# Reshaping a nanobody surface for a helix-turn-helix protein

Target, an HTH domain-containing protein from a Chloroflexota bacterium: MARDTIRAVRLVYLYDLLKQEPQSIRDLALQCGVSNDTITRDLVDLQLAPMCLRLRALDGRWTVAEERDG

Starting binder, a nanobody of 114 residues: QVQLVETGGGLVQPGGSLRLSCTASGFNFSDHFRTWYRQAPGKQRELVAVISTDGSYTNYTDSVRGRFTISRDNTKNMVYLQMNSLKPEDTAVYYCNVFDEDSWGQGTQVTVSS

Here is the predicted structure of the unmutated complex.
């Protein structure tokens, strides 16, 4: 099983989770079965190229940010 | 109480270099990812660079990749941003922070005159 495939599946899963509701790094780590550091790296990578997702945190809970207009 | 203090900003010519420093008091952040953000007038604050707890992972926004280097010294609770080949587009107030925190210092002004 390729390690890059496992991460790619996790990144898709993270995106789906973040669209559903705001979630803490701890909760995301539990749901993905990985460490908090792994989730933190994933959240950074999702925001940078090439993914360029707009994410935000409020009170330690991460979600997909809406466009500036709403 | 956490206090984040950014230093090292200033006025430089295009192509110049600056080294920003971030001091943190009140807590030891050696077990946290550390970040630099910047905010130009009239723009939203943007992530510039991030470094993991032990420094083994770093990442950057595309516009600074290859020019800026984030580093940390956990024994001094310090984070740095080495900025080389500065461009007028880098003009902004720079903030250091702890990933997943929403608490900000005053920042340090970087101005690259054209």
């Amino acid at each position: 099983m390729a390690r890059d495939t496992i991460r790619a599946v996790r990144l898709v899963y993270l995106y789906d989770l973040l669209k559903q509701e705001p979630q803490s790094i701890r909760d995301l780590a539990l749901q993905c079965g990985v460490s908090n550091d792994t989730i933190t790296r994933d959240l950074v990578d999702l925001q940078l190229a090439p993914m360029c997702l707009r994410l935000r945190a409020l009170d330690g809970r991460w979600t997909v940010a809406e466009e500036r207009d709403g | 109480q956490v206090q984040l203090v950014e230093t090292g900003g200033g006025l430089v010519q295009p192509g110049g270099s600056l080294r920003l420093s971030c001091t943190a008091s009140g807590f030891n952040f050696s077990d946290h990812f550390r970040t630099w953000y910047r905010q130009a007038p009239g723009k939203q604050r943007e992530l510039v660079a991030v470094i993991s707890t032990d420094g083994s992972y770093t990442n950057y926004t595309d516009s600074v990749r290859g020019r800026f280097t984030i580093s940390r010294d956990n024994t001094k609770n310090m984070v740095y941003l080495q900025m080389n080949s500065l461009k007028p587009e880098d003009t902004a107030v720079y903030y250091c922070n702890v990933f997943d925190e929403d608490s900000w210092g005053q920042g340090t002004q970087v101005t690259v005159s054209s």

Residues are numbered sequentially along each chain as shown, not by an antibody scheme.

The starting nanobody is modelled against a mostly helical face of the target. In CDR1, binder Phe33 lies against target Asp37, Thr40 and Arg41. In CDR2, Val50 touches target Val44, Tyr57 contacts Arg41 and hydrogen-bonds to Asp45, and Asn59 hydrogen-bonds to Asp45 while resting on Leu48. In CDR3, Phe99 reaches a greasy patch of target Ile25, Leu43, Val44 and Trp62, along with Thr40, and Asp100 sits by Ile25 with a hydrogen bond to Trp62. Framework residues Gln44 and Leu47 add contacts to target Arg68 and Leu48. The site is therefore mixed: oily side chains, two acids and an arginine lie close together.

Every structure here is computed, and so is every effect on binding, judged from how a structure prediction model rates the interface; nothing has been measured. Each candidate carries one or more mutations and is compared with the current lead, which at first is the starting design.

## 1. Val50Ile + Tyr57Lys + Asp100Asn

Two of these mutations are in CDR2 and one is in CDR3. Val50 touches target Val44; Tyr57 contacts target Arg41 and hydrogen-bonds to Asp45; Asp100 rests on target Ile25 and hydrogen-bonds to Trp62.

Computed binding goes down, and the starting design stays the current lead. The model finds no placement it trusts for the three new side chains, so their contacts cannot be read. One plausible factor is that Lys57 brings a positive charge towards target Arg41, but the three effects cannot be separated.

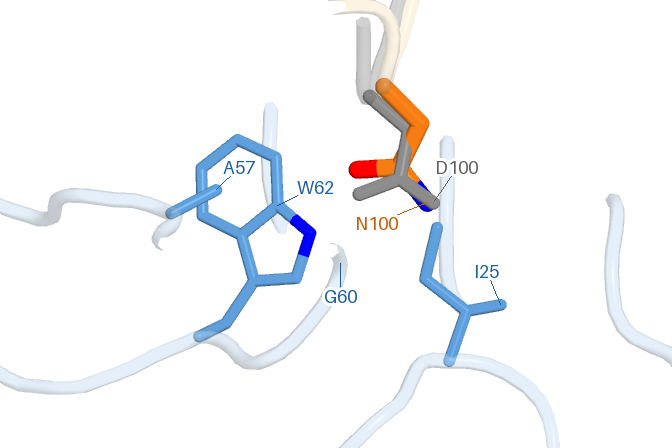
Asp100Asn, with the old side chain in gray, the new one in orange and target Ile25, Ala57, Gly60 and Trp62 in blue, the variant laid onto the earlier pose. Only one of the repeated predictions is pictured each time, with dashes for its possible hydrogen bonds; the text follows the consensus of the predictions, so the two can differ.

## 2. Val50Ala + Tyr57Arg

Both mutations are in CDR2. Val50 is the residue beside target Val44, and Tyr57 is the one that contacts target Arg41 and hydrogen-bonds to Asp45.

The calculation disfavors this pair, so the lead is unchanged. Again the new side chains have no reliable modelled position. Alanine offers less surface to target Val44, and Arg57 would put like charge near Arg41; either could contribute, and the pair does not say which.

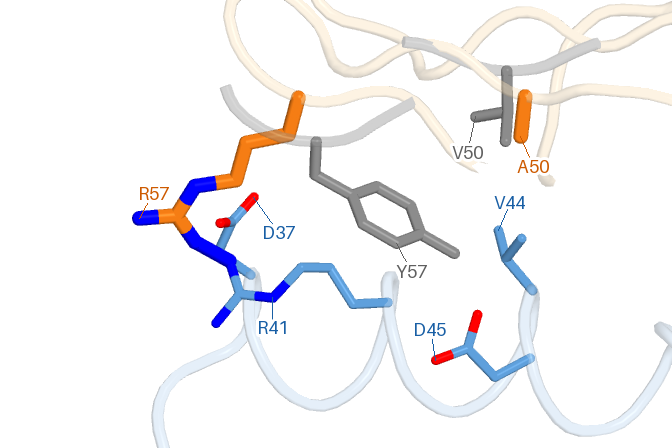
Val50Ala and Tyr57Arg near target Asp37, Arg41, Val44 and Asp45.

## 3. Val50Tyr + Phe99Val

Here CDR2 gains an aromatic ring and CDR3 loses one. Val50 touches only target Val44, while Phe99 spans target Ile25, Thr40, Leu43, Val44 and Trp62.

This candidate is predicted to bind better and becomes the current lead. Tyr50 now contacts target Val44, Asp45 and Leu48 and hydrogen-bonds to Asp45. Val99 keeps only Thr40 and Trp62. The likely gain is from tyrosine, which pairs a broad ring with a polar hydroxyl at a spot that has both oily and acidic neighbors, though the two mutations are not tested apart.

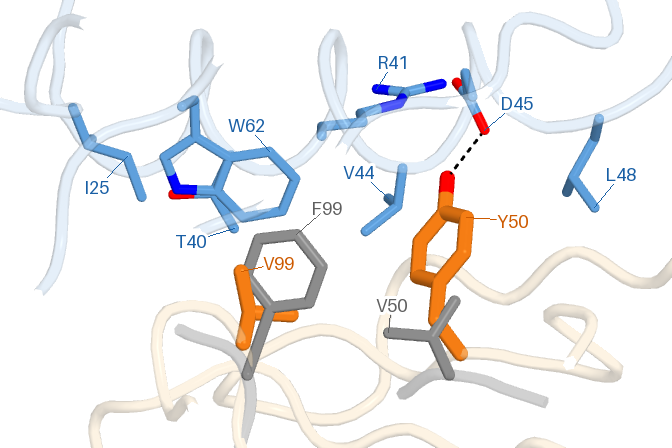
Val50Tyr and Phe99Val, with target Ile25, Thr40, Arg41, Val44, Asp45, Leu48 and Trp62.

## 4. Phe33Pro + Thr53Leu

Phe33, in CDR1, lies on target Asp37, Thr40 and Arg41. Thr53, in CDR2, only just comes near target Asp37.

The modelled interaction gets weaker, and the lead from candidate 3 is retained. Neither Pro33 nor Leu53 holds a lasting contact with the target. Nearby, Tyr50 loses its contact and hydrogen bond with target Asp45 but touches Thr40, while Tyr57 takes up contact and a hydrogen bond with Asp45. Proline has no aromatic ring to replace the one at position 33, which probably matters, although Leu53 changes at the same time.

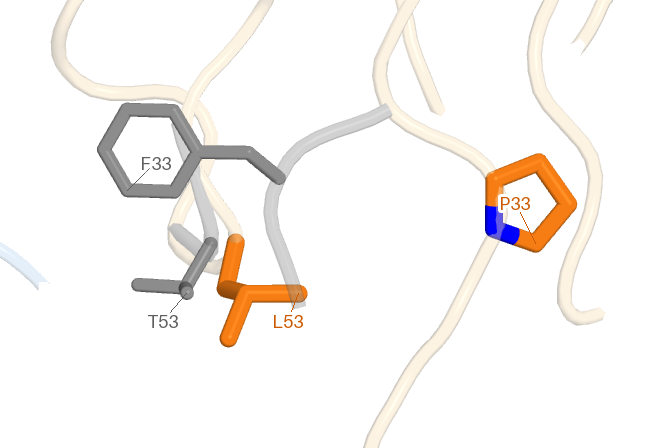
Phe33Pro and Thr53Leu, the old binder laid onto the new pose, with no target residue close enough to be drawn.

## 5. Phe33Val

This mutation tests CDR1 position 33 alone. In the current lead, Phe33 still covers target Asp37, Thr40 and Arg41.

Predicted affinity decreases, and the lead keeps its phenylalanine. Val33 has no dependable pose. Since nothing else changes, the loss belongs to this substitution, and the simplest inference is that valine is too small to cover what the aromatic ring covers.

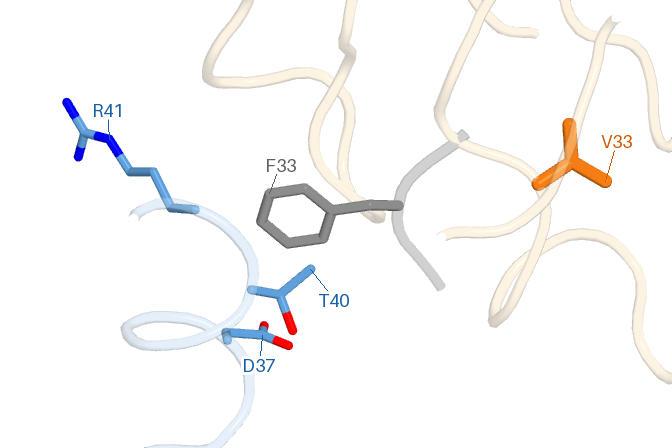
Phe33Val beside target Asp37, Thr40 and Arg41, the variant laid onto the earlier pose.

## 6. Tyr50Phe + Asn59Asp

Both CDR2 residues engage the same target acid. Tyr50 contacts target Val44, Asp45 and Leu48 and hydrogen-bonds to Asp45; Asn59 also hydrogen-bonds to Asp45 and rests on Leu48.

Computed binding falls sharply, and the lead does not move. The model commits to no position for either replacement. Phenylalanine lacks the hydroxyl of tyrosine, and Asp59 would set a negative charge near target Asp45, so both changes plausibly hurt, in unknown proportion.

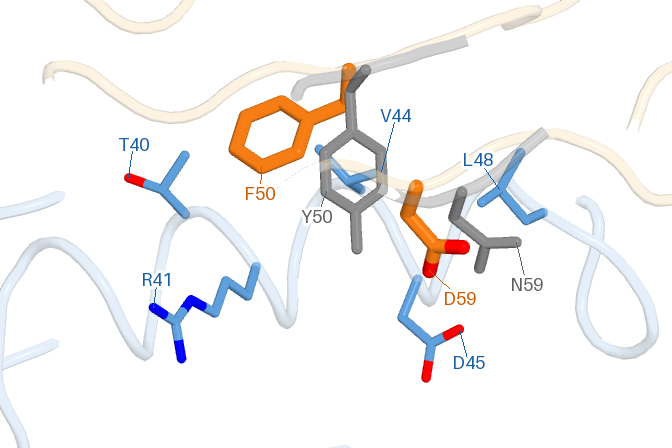
Tyr50Phe and Asn59Asp, with target Thr40, Arg41, Val44, Asp45 and Leu48.

## 7. Val99Met

Val99 is the small CDR3 residue in contact with target Thr40 and Trp62. Methionine is longer and more flexible, and still nonpolar.

This swap is predicted to bind worse, so Val99 stays in the lead. Met99 actually gains contacts: it touches target Thr40, Val44 and Trp62, and its backbone hydrogen-bonds to Trp62. Elsewhere, however, Phe33 loses target Arg41, and Tyr50 loses its contact and hydrogen bond with Asp45. The larger side chain may cost more around it than it earns.

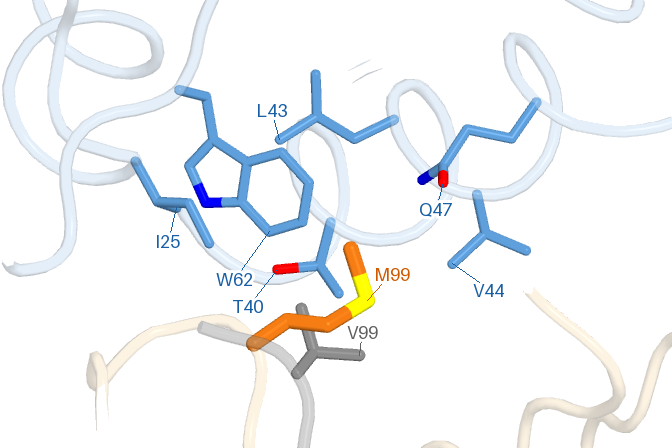
Val99Met among target Ile25, Thr40, Leu43, Val44, Gln47 and Trp62.

## 8. Tyr50Lys + Tyr57Ser + Asp100Glu

Tyr50 contacts target Val44, Asp45 and Leu48 with a hydrogen bond to Asp45. In the current lead, Tyr57 touches target Arg41, and Asp100 touches Gly60 and hydrogen-bonds to Trp62.

The calculation strongly disfavors this combination, and the lead stands. None of the three new residues can be placed with confidence. The loss of two aromatic rings from CDR2 is a reasonable suspect; a lysine near target Asp45 evidently does not make up for it. What Glu100 contributes cannot be told.

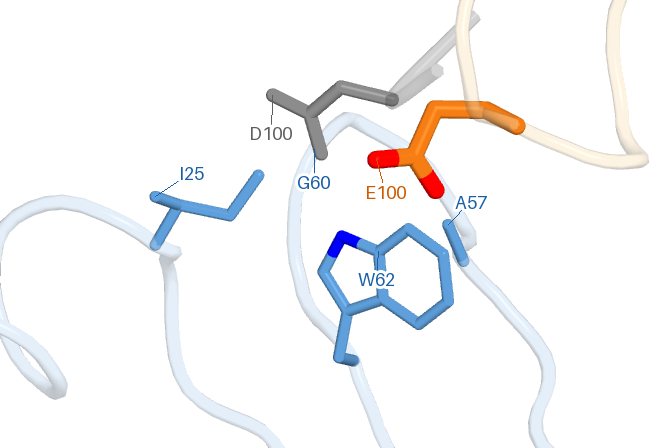
Asp100Glu near target Ile25, Ala57, Gly60 and Trp62, the variant laid onto the earlier pose.

## 9. Asn59Trp

Asn59, in CDR2, hydrogen-bonds to target Asp45 and rests on Leu48. This single mutation replaces a compact polar side chain with the largest aromatic one.

Predicted affinity drops by a large margin, leaving the lead as it was. Trp59 has no credible modelled pose. The effect is isolated here, and it fits a position with room for a small polar group but not for a bulky ring.

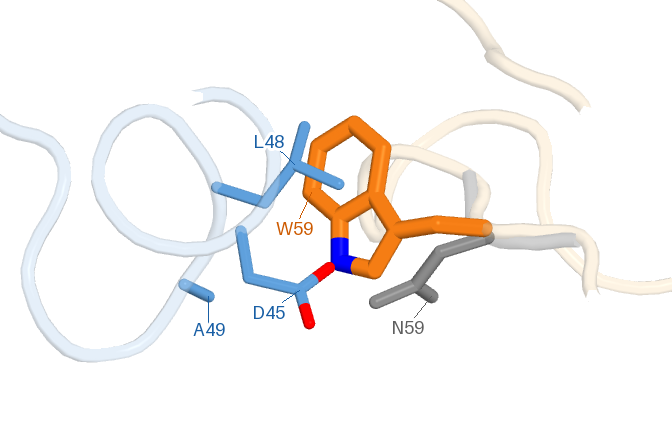
Asn59Trp near target Asp45, Leu48 and Ala49, the variant laid onto the earlier pose.

## 10. Phe33His + Asp100Thr

Phe33 covers target Asp37, Thr40 and Arg41, and Asp100 touches target Gly60 and hydrogen-bonds to Trp62.

The modelled interaction weakens, and the lead is kept. Both new side chains are left without a trustworthy position. Histidine is aromatic but smaller and more polar than phenylalanine, which may suit this surface less well; Thr100 could equally be involved.

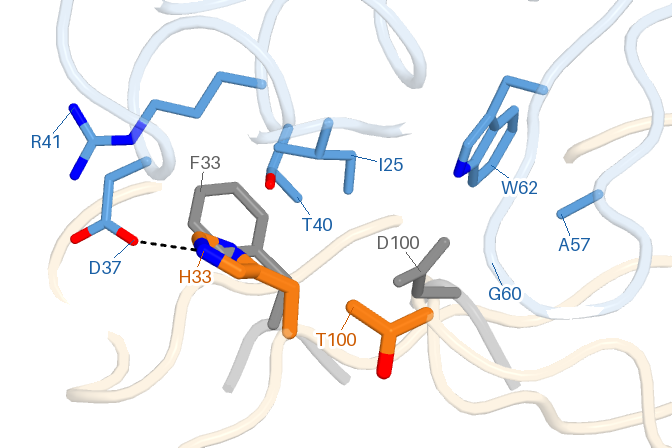
Phe33His and Asp100Thr, with target Ile25, Asp37, Thr40, Arg41, Ala57, Gly60 and Trp62.

## 11. Phe33His + Tyr57Glu + Asp102His

Phe33 lies on target Asp37, Thr40 and Arg41, and Tyr57 on Arg41. Asp102, in CDR3, has no helpful contact: it sits close to target Asp59, a like charge.

Computed binding goes down a great deal, and the lead survives. The prediction is uncertain about all three replacements. Removing the acid at 102 should ease repulsion, yet any such benefit is outweighed. Glu57 would face target Arg41 with opposite charge, so charge matching alone does not rescue the set.

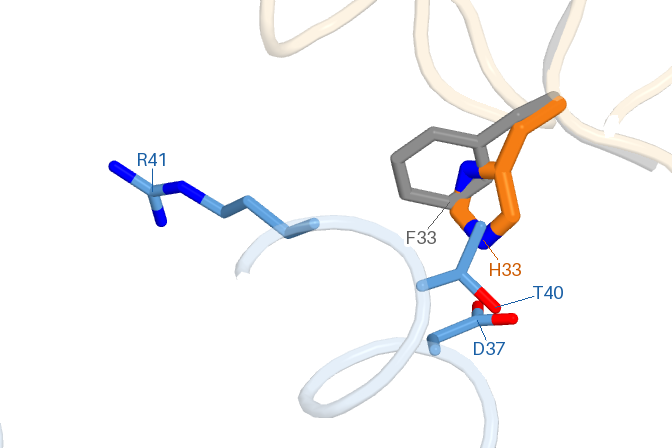
Phe33His near target Asp37, Thr40 and Arg41, the variant laid onto the earlier pose.

## 12. Asp102Trp

Position 102 now changes by itself, from the acid near target Asp59 to a large aromatic residue.

The calculation favors this mutation, and the candidate becomes the current lead. Trp102 contacts target Leu55, Arg56 and Ala57, and binder Tyr37 in the framework gains a hydrogen bond to target Gln47. Two things plausibly help: a like-charge clash disappears, and a broad ring covers a strand surface that had been little used.

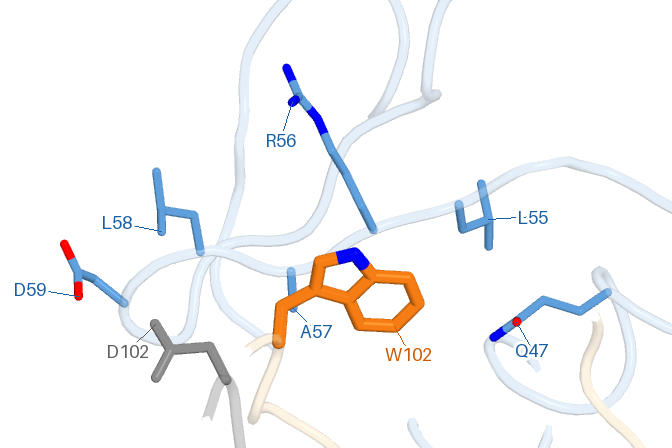
Asp102Trp, with target Gln47, Leu55, Arg56, Ala57, Leu58 and Asp59.

## 13. Phe33Glu + Tyr57Met + Asp100Phe

In the new lead, Phe33 touches target Thr40 and Arg41, Tyr57 touches Arg41, and Asp100 rests on Ile25 with a hydrogen bond to Trp62.

This candidate is predicted to bind far worse, and the lead is unaffected. No new side chain settles into a convincing place. Glu33 gives up an aromatic surface and brings negative charge near target Asp37, a likely handicap, but the three mutations remain entangled.

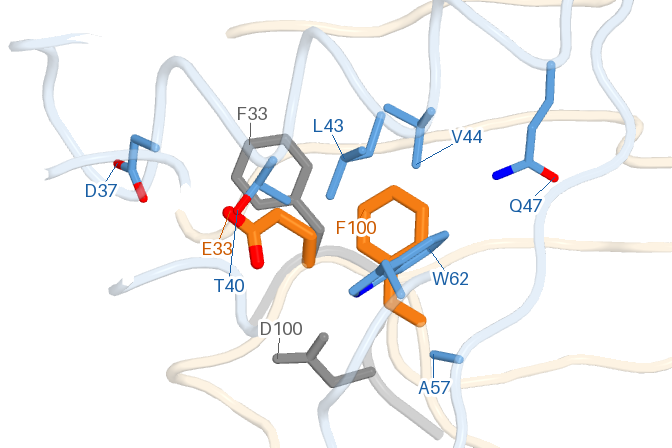
Phe33Glu and Asp100Phe near target Asp37, Thr40, Leu43, Val44, Gln47, Ala57 and Trp62, the variant laid onto the earlier pose.

## 14. Phe33Gln + Trp102Gly

Phe33 contacts target Thr40 and Arg41; Trp102 covers target Leu55, Arg56 and Ala57. Both aromatic rings are removed at once.

Predicted affinity decreases heavily, so the lead holds. The model cannot position Gln33 or Gly102 reliably. Glycine has no side chain with which to cover the strand, and glutamine is not aromatic, so lost surface at either end is the natural inference.

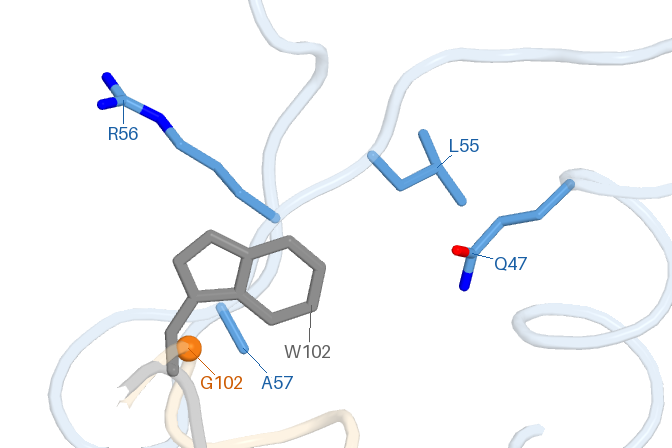
Trp102Gly near target Gln47, Leu55, Arg56 and Ala57, the variant laid onto the earlier pose.

## 15. Trp102Glu

This mutation isolates position 102 again, exchanging the ring on target Leu55, Arg56 and Ala57 for a flexible acid.

Computed binding goes down, and Trp102 remains in the lead. Glu102 keeps contact only with target Ala57. The most direct reading is that the acid covers too little of the strand, even with target Arg56 in the neighborhood.

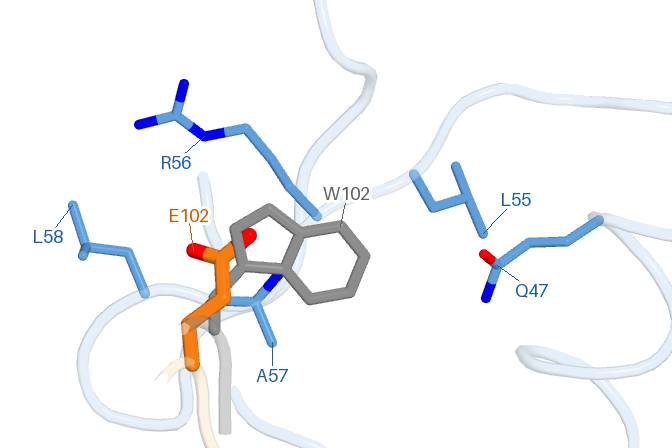
Trp102Glu, with target Gln47, Leu55, Arg56, Ala57 and Leu58.

## 16. Phe33Trp + Asp100Glu + Glu101Ser

Phe33 touches target Thr40 and Arg41. Asp100 rests on target Ile25 and hydrogen-bonds to Trp62. Glu101 has no steady contact with the target.

The modelled interaction gets stronger, and this candidate takes over as the current lead. Trp33 reaches target Asp37, Thr40, Arg41 and Val44 and hydrogen-bonds to Asp37. Glu100 keeps Ile25, loses the hydrogen bond to Trp62 and comes near Asp37, a like charge. Ser101 still touches nothing steadily. Val99 adds target Val44, and Trp102 adds Trp62. The larger ring at 33 is the likeliest source of the gain, but the three mutations are not separated.

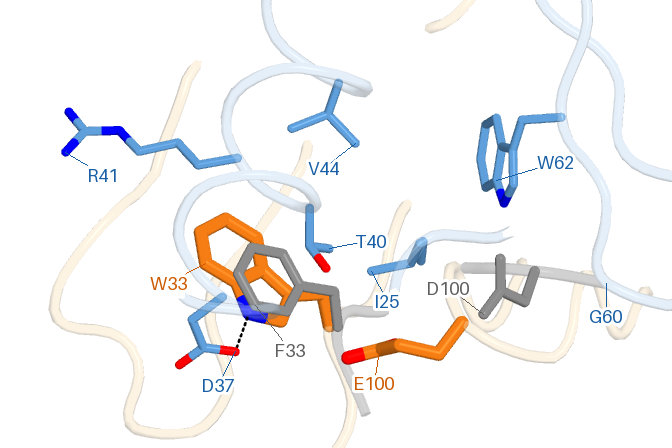
Phe33Trp and Asp100Glu, with target Ile25, Asp37, Thr40, Arg41, Val44, Gly60 and Trp62.

## 17. Tyr50Glu + Tyr57Asn + Asn59Tyr

All three mutations are in CDR2. Tyr50 contacts target Val44, Asp45 and Leu48 and hydrogen-bonds to Asp45; Tyr57 touches Arg41; Asn59 hydrogen-bonds to Asp45 and rests on Leu48.

The calculation turns strongly against this candidate, and the lead is unchanged. The replacements have no pose worth interpreting. Glu50 would bring negative charge to target Asp45, a probable penalty, though its share of the loss is unknown.

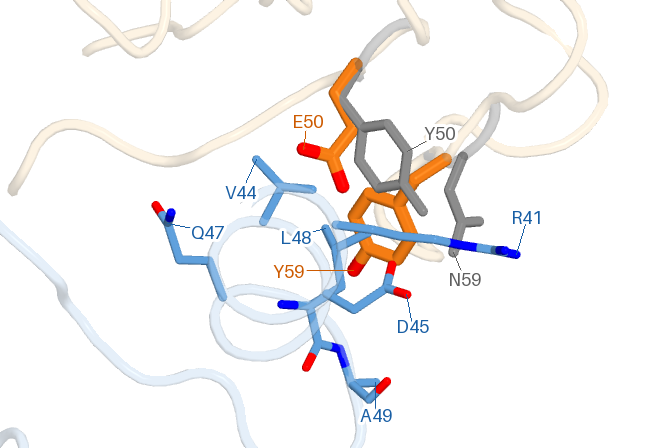
Tyr50Glu and Asn59Tyr near target Arg41, Val44, Asp45, Gln47, Leu48 and Ala49, the variant laid onto the earlier pose.

## The overall best design

The best design is candidate 16, which carries Phe33Trp, Val50Tyr, Phe99Val, Asp100Glu, Glu101Ser and Asp102Trp relative to the start. It is predicted to bind far better than the starting nanobody, and its modelled interface is confident.

Final binder: QVQLVETGGGLVQPGGSLRLSCTASGFNFSDHWRTWYRQAPGKQRELVAYISTDGSYTNYTDSVRGRFTISRDNTKNMVYLQMNSLKPEDTAVYYCNVVESWSWGQGTQVTVSS

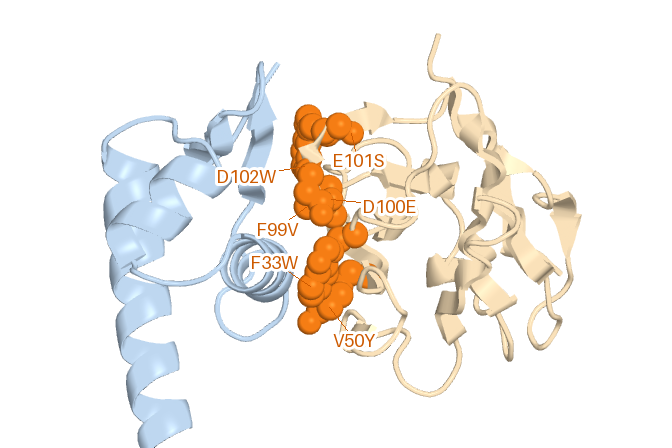
The whole final complex, with the target in pale blue, the binder in pale orange and the side chains that differ from the start as orange spheres.

## What this target wants from a binder

The predictions favor large aromatic side chains at the two ends of the site. At binder position 33, tryptophan covers target Asp37, Thr40, Arg41 and Val44; valine alone is worse there, and proline, histidine, glutamate and glutamine all appear in losing combinations. At position 102, tryptophan on the strand around target Arg56 and Ala57 is the clearest gain, since it is tested alone, as is its loss to glutamate.

In the middle, target Asp45 favors neutral polar partners. Tyrosine at 50 offers both a ring and a hydrogen bond, and every later replacement there loses, though always in company. Asparagine at 59 should stay small: tryptophan alone is strongly disfavored. Tyrosine at 57, against target Arg41, is also best kept, with the caution that it is never tested alone.

Position 99 favors compact valine over methionine, while its advantage over phenylalanine is seen only alongside Tyr50. Position 100 is unsettled: glutamate occurs in both a winning and a losing set, and its closeness to target Asp37 is a possible weakness.

The things to avoid are added negative charge near target Asp37, Asp45 and Asp59, small or flexible side chains where a ring covers the surface, and bulk at position 59. The predictions also advise against judging a mutation by its own contacts alone, because Met99 gains contacts while its neighbors lose theirs.